Variants of a minibinder against a DUF6894 domain-containing protein

The target was a DUF6894 domain-containing protein from Alphaproteobacteria.

Target sequence: MPLYYFHLRDGIDVLLDPEGRELDSHEAIVTATLVEARGLLGAEVRTGQLDLDQMIDVEDEAGAVVHRLRFADALTIVWPTPQPG

Starting binder sequence: KENYIPYPPNLGIEITSRNMHIVLKAGLRKAKESGLTSSDLDMYYFEKYDEDDDNVYLLAELIFKSGDIVIAYFKIDKETGDADVFDVKFFRNQ

This is the structural model for those sequences.
């Protein structure tokens, strides 16, 4: 089963996935990426910050990016009605 | 040196890739306040220092090529496996 690496990009910082995950379809990759992004966002919310300017690059063993997910595309934020400043 | 941990030294608990990212991101965001980025990182490792009924308490030590160090203190909930970073400190190489 092919191995895929879920690398985190946080601005100019790149945090490599040292283990990877065996997945057998593109649909499985997309689903796993979404779960991972939401897991990271959930942890970040507990610190009082929600930085959507992050992304996950999914690479195969050859280093080719086969999927990419921006954290802003992993959730929906419902904002309160704007108040005139 | 390698940017991953091939085995958890003296931990007694697995550190998932998600928890690794949570903790290392917190450390790198602290380092960024001093102009350091992931490309400046020399190595990192984890160390367990305490445990109670509910949590394992650990630190991640990020060692930069400059000799500067960031230590991120975190706990892992034994029931959920979730990491919670509760303090991050920067130590300038003197």
């Amino acid at each position: 089963m092919p191995l895929y690496y879920f690398h985190l990009r946080d601005g100019i910082d790149v945090l490599l996935d040292p283990e990877g995950r065996e997945l057998d379809s593109h649909e499985a990759i997309v689903t796993a990426t979404l779960v991972e992004a939401r897991g990271l966002l959930g942890a970040e919310v507990r610190t009082g910050q929600l930085d959507l300017d992050q992304m996950i690059d999914v690479e195969d063993e050859a280093g080719a990016v086969v999927h990419r997910l921006r954290f802003a595309d992993a959730l929906t934020i419902v904002w309160p009605t704007p108040q005139p400043g | 040196k390698e940017n991953y941990i091939p085995y958890p030294p003296n931990l007694g608990i697995e550190i998932t890739s998600r928890n690794m990212h949570i903790v290392l991101k917190a450390g790198l965001r602290k380092a960024k306040e001093s102009g350091l980025t992931s490309s400046d990182l020399d190595m990192y490792y984890f160390e367990k220092y305490d445990e109670d009924d509910d949590n394992v308490y650990l630190l991640a030590e990020l060692i930069f090529k400059s000799g500067d160090i960031v230590i991120a203190y975190f706990k892992i909930d034994k029931e959920t496996g979730d990491a919670d970073v509760f303090d991050v400190k920067f130590f300038r190489n003197q």

All structures and binding effects below were predicted by a model, and experiments might show something different.

The first design made two mutations, K25→N and S38→M, in the starting binder, which served as the initial parent sequence. K25, in the binder's first helix, lay against target D10, formed a salt bridge with E44 and hydrogen-bonded to Q54, while loop residue S38 hydrogen-bonded to target D13 and V14. The pair ranked worse. N25 kept the bond to Q54 but not the salt bridge, M38 met target D13 and L15 without hydrogen bonds, and the binder shifted. The lost polar contacts probably mattered, though neither mutation was tested alone.

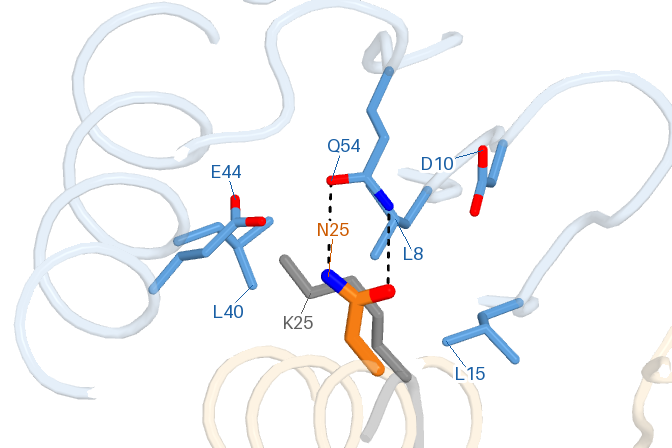
Binder K25→N near target D10, E44 and Q54, with the old side chain gray, the new one orange and target residues blue. The close-ups each come from a single predicted structure, whose polar contacts are dashed; only those that persist from model to model count as bonds in the text.

L28→E changed a binder helix residue that rested on target D13 and L15. The predicted effect was strongly negative, and the model could not place the binder reliably. A carboxylate here would plausibly be repelled by D13 and be a poor neighbor for the nonpolar L15.

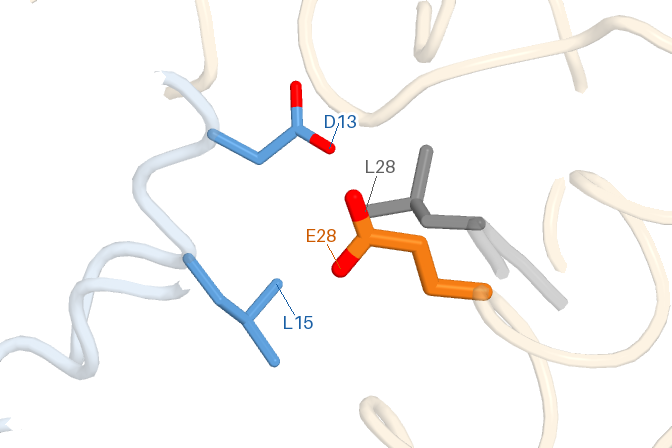
Binder L28→E beside target D13 and L15.

Next came H21→F in the same helix. The histidine touched target L8, L15 and D17 and hydrogen-bonded to the backbone of L15 and L16. This design came out ahead in the prediction. Phenylalanine gave up those hydrogen bonds but extended its packing to target L16 and L40, suggesting that this leucine-rich site preferred a nonpolar ring. H21→F entered the parent sequence.

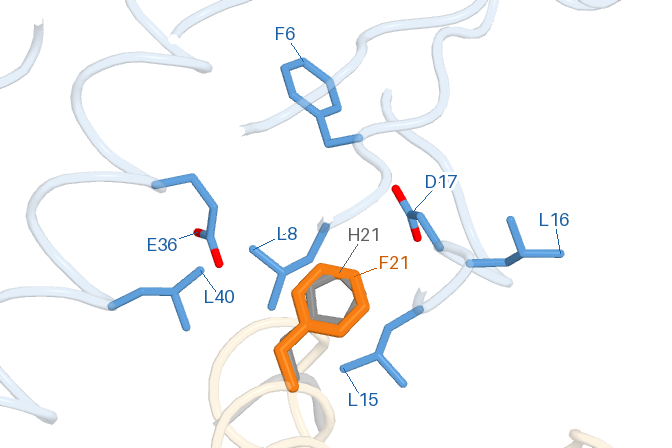
Binder H21→F among target L8, L15, L16, D17 and L40.

L28→K put a positive charge where the binder's leucine met target D13 and L15. The modelled interaction became much weaker. Lysine only grazed those residues, and salt bridges were lost from binder K25 to target E44 and from binder R29 to target D10. Despite the nearby aspartate, the extra charge seemed to cost packing and unsettle its basic neighbors.

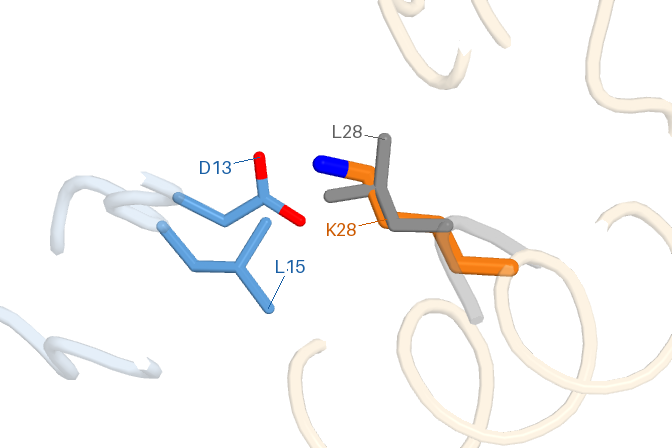
Binder L28→K beside target D13 and L15.

With K25→Y, an aromatic ring replaced the binder lysine that reached target D10, E44 and Q54. The design ranked far worse than the parent sequence and yielded no dependable bound arrangement. Tyrosine cannot form the salt bridge to E44, and its rigid ring may have fitted poorly.

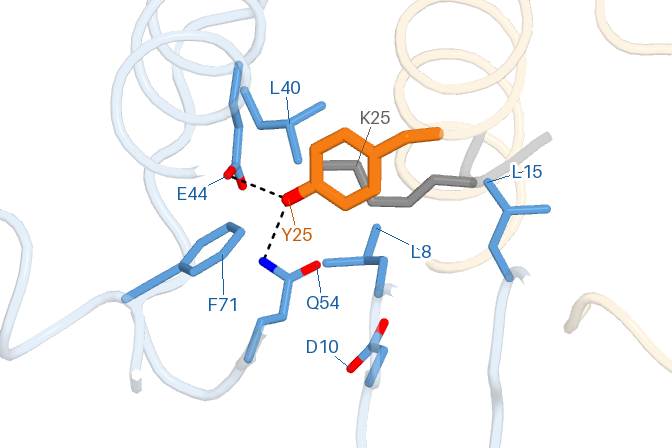
Binder K25→Y near target L8, D10, E44 and Q54.

Another design combined K25→F with K32→A, replacing the binder helix lysines that paired with target E44 and D13, respectively. It fell far behind in the prediction, with the binder's placement left uncertain. Removing positive charge opposite an acidic surface was a likely cause, but each mutation's share was unknown.

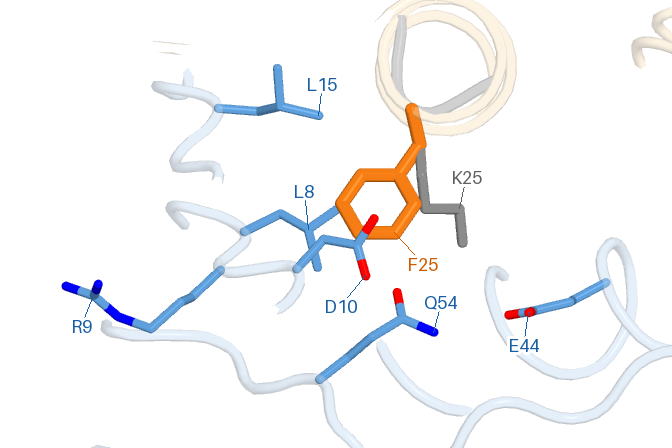
Binder K25→F near target D10, E44 and Q54, with the variant laid onto the earlier design's pose.

L28→Y set a larger, uncharged side chain at the binder position contacting target D13 and L15. The mutation was expected to hurt. Tyrosine still touched both residues, while elsewhere binder S17 gained hydrogen bonds to target E19 and binder R18 lost its packing against target E36. These contacts did not clearly explain the result, although the ring may have been too bulky.

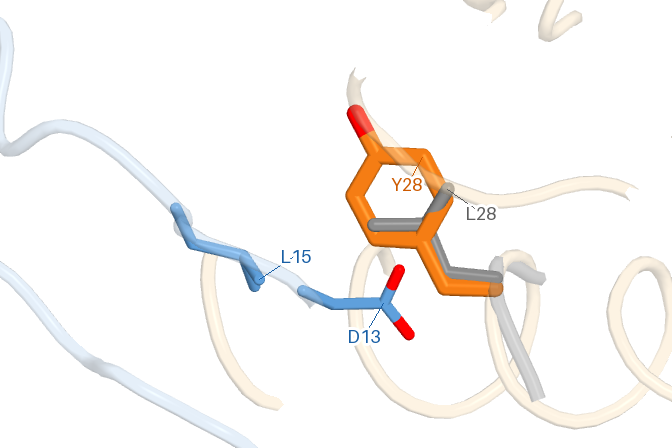
Binder L28→Y beside target D13 and L15.

S17→T added a methyl group early in the binder helix, where serine only brushed target D17 and E19. The predicted effect was positive. Threonine settled against D17, although binder R18 lost its packing against target E36. The methyl probably filled a little space beside the target loop. S17→T joined H21→F in the parent sequence.

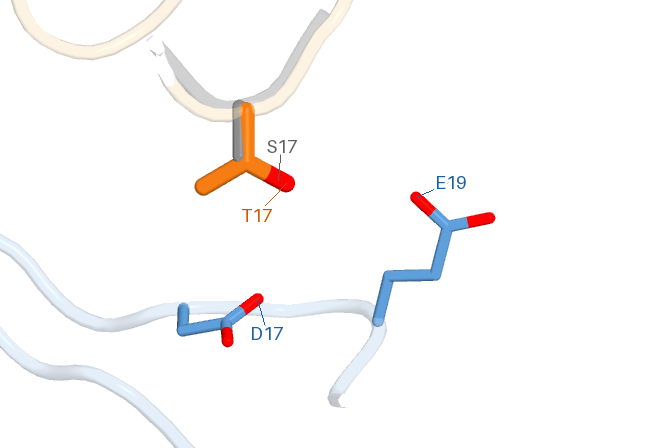
Binder S17→T beside target D17 and E19.

Two helix mutations, M20→W and L28→V, were then made together. Binder M20 had rested on target P18, and binder L28 on target D13 and L15. The combination ranked far worse. Tryptophan spread over target L16, D17 and P18, but valine reached only D13, and binder T17, L24 and T37 lost their respective contacts with target D17, L15 and I12. The large ring may have displaced the helix, or the short, β-branched valine may have suited it poorly.

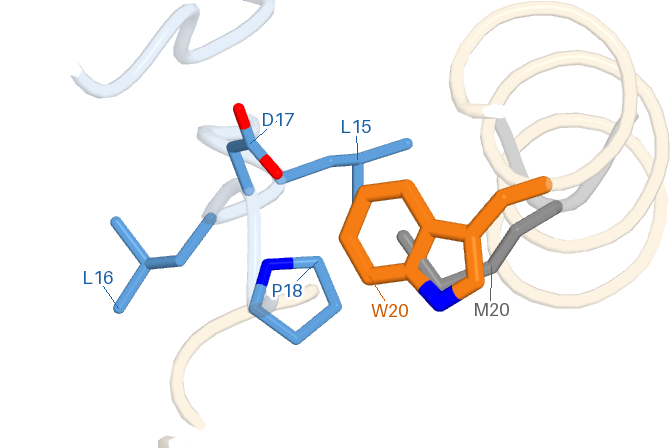
Binder M20→W near target L15, L16, D17 and P18.

E2→V and L24→Y altered a binder loop residue touching target L16 and a helix residue touching target L15. Together they weakened the modelled interaction. V2 now met target V14 and Y24 stayed on L15, but the binder moved. Its N3 gained contacts with target I12 and D13, while its F21, K25 and L28 each lost some packing. Gains near the terminus apparently did not repay losses along the helix.

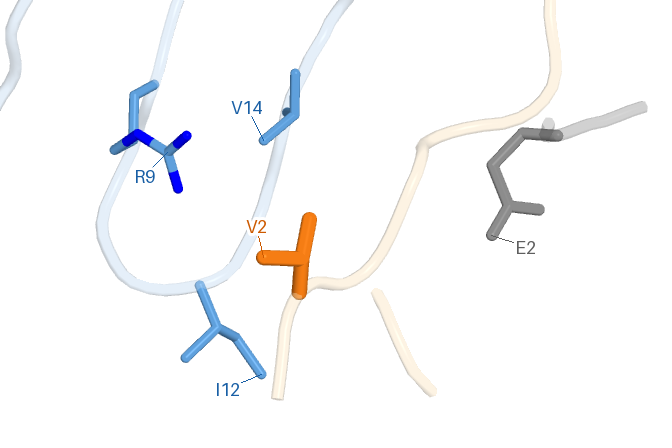
Binder E2→V near target R9, I12 and V14, with the old binder laid onto the new pose.

F21→V shortened the binder side chain seated among target L8, L15, L16, D17 and L40. This design came out far behind in the prediction, and no trustworthy complex emerged. Nonpolar character alone was evidently insufficient: valine probably lacked the reach that both histidine and phenylalanine had offered.

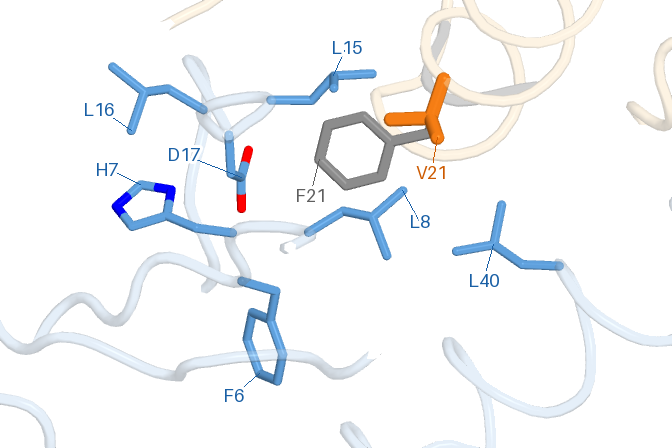
Binder F21→V among target L8, L15, L16, D17 and L40.

The next design paired P8→F with K32→R. Binder P8, in a loop, had no consistent partner on the target, whereas K32, in the helix, formed a salt bridge with target D13. The modelled interaction grew stronger. F8 lay against target P18, and R32 bridged both D10 and D13 while hydrogen-bonding to the D10 backbone. Binder Y4 also gained hydrogen bonds to the backbone of target V14 and L16. The added ring, arginine's broader charged group or both could have been responsible, and both mutations passed into the parent sequence.

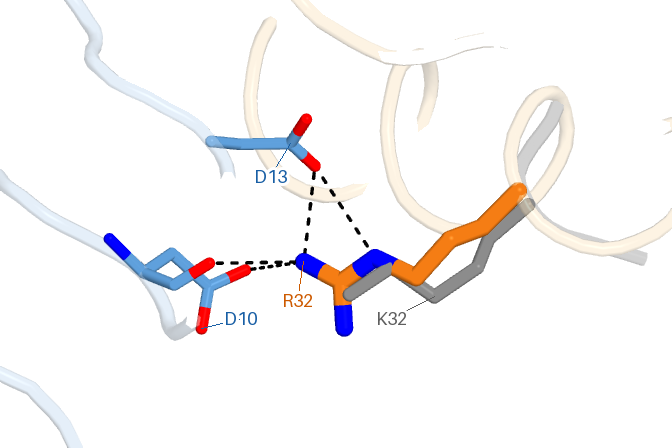
Binder K32→R beside target D10 and D13.

R29→I was combined with the reversion R32→K. In the binder helix, R29 had formed salt bridges with target D10, E44 and D51, and R32 with D10 and D13. The predicted effect was large and negative. Isoleucine found no lasting contact, and lysine kept only the bridge to D13. Much of the target's acidic cluster thus lost its partners, which probably explained the result.

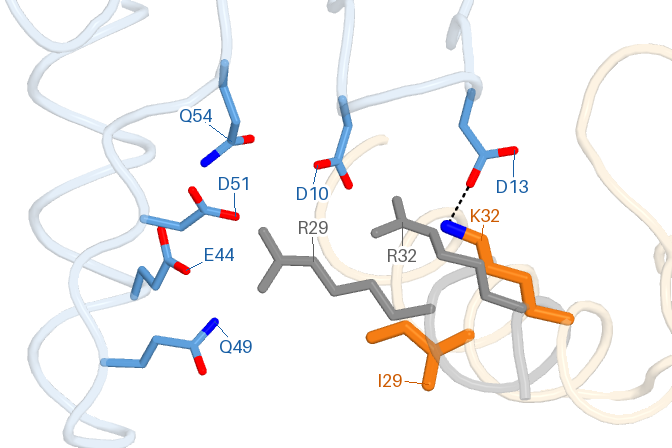
Binder R29→I and R32→K near target D10, D13, E44 and D51.

R32→M, made alone, exchanged the binder arginine engaging target D10 and D13 for a long neutral side chain. It ranked far worse. Methionine made no persistent contact, and binder E2 and P6 also lost their packing on the target. Charge and hydrogen bonding therefore seemed important at position 32, though this did not settle whether arginine surpassed lysine.

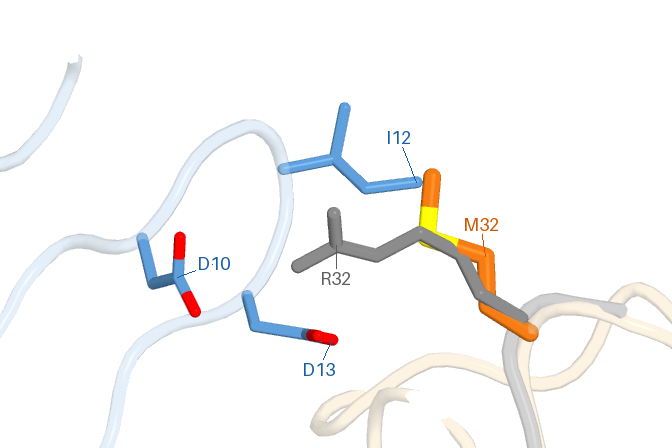
Binder R32→M near target D10, I12 and D13.

R29→N and T37→H changed the binder arginine facing target D10, E44 and D51 and a loop threonine lying on target I12. The pair was expected to hurt. Histidine maintained the I12 contact, but asparagine scarcely reached D10, and binder R32 lost its hydrogen bond to the D10 backbone. The missing salt bridges offered the likelier explanation, though an effect of H37 could not be excluded.

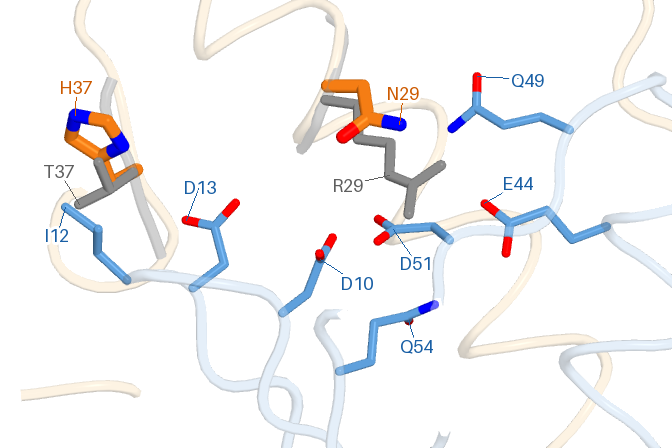
Binder R29→N and T37→H near target D10, I12, E44 and D51.

L28→M offered a flexible nonpolar replacement for the binder leucine on target D13 and L15. The prediction was essentially unchanged, and the parent sequence kept leucine. Methionine touched D13 but no longer L15, so that particular contact appeared less important than an uncharged side chain of roughly leucine's size.

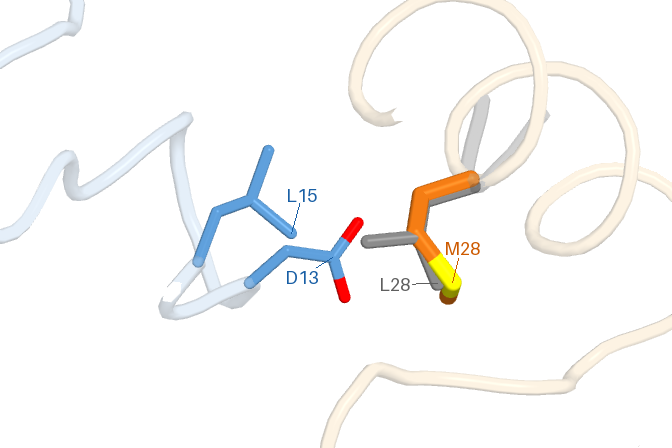
Binder L28→M beside target D13 and L15.

The best design overall carried P8→F, S17→T, H21→F and K32→R. It ranked far better than the starting binder, and its interface was predicted with confidence.

Best binder sequence: KENYIPYFPNLGIEITTRNMFIVLKAGLRKARESGLTSSDLDMYYFEKYDEDDDNVYLLAELIFKSGDIVIAYFKIDKETGDADVFDVKFFRNQ

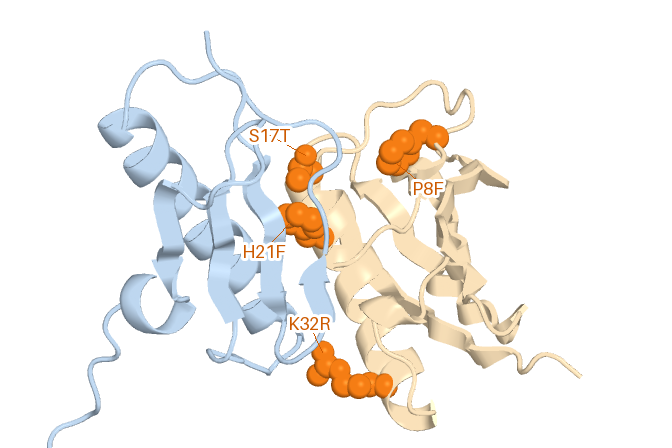
The whole final complex, with the target pale blue, the binder pale orange and the side chains that differ from the start as orange spheres.

Against this target, the predictions favored a binder helix presenting both nonpolar and basic side chains. Binder position 21 did best with phenylalanine among target L8, L15, L16 and L40. Position 28 suited leucine or methionine, and position 17 preferred threonine to serine. Binder K25, R29 and R32 supplied long, positively charged side chains to the target's acidic D10, D13, E44 and D51. Around this core, binder R18 paired with target E36, binder F8 and M20 covered target P18, and binder Y4 and S38 hydrogen-bonded to the target backbone around V14, although none of these was varied alone.

The predictions disfavored shrinking binder position 21 to valine and placing either charge or a tyrosine ring at position 28. Every design that removed the positive charge at 25, 29 or 32 ranked worse. Large aromatics at 20 and 24 also appeared in designs that fell behind, but only alongside other mutations, so the case for avoiding them was less certain.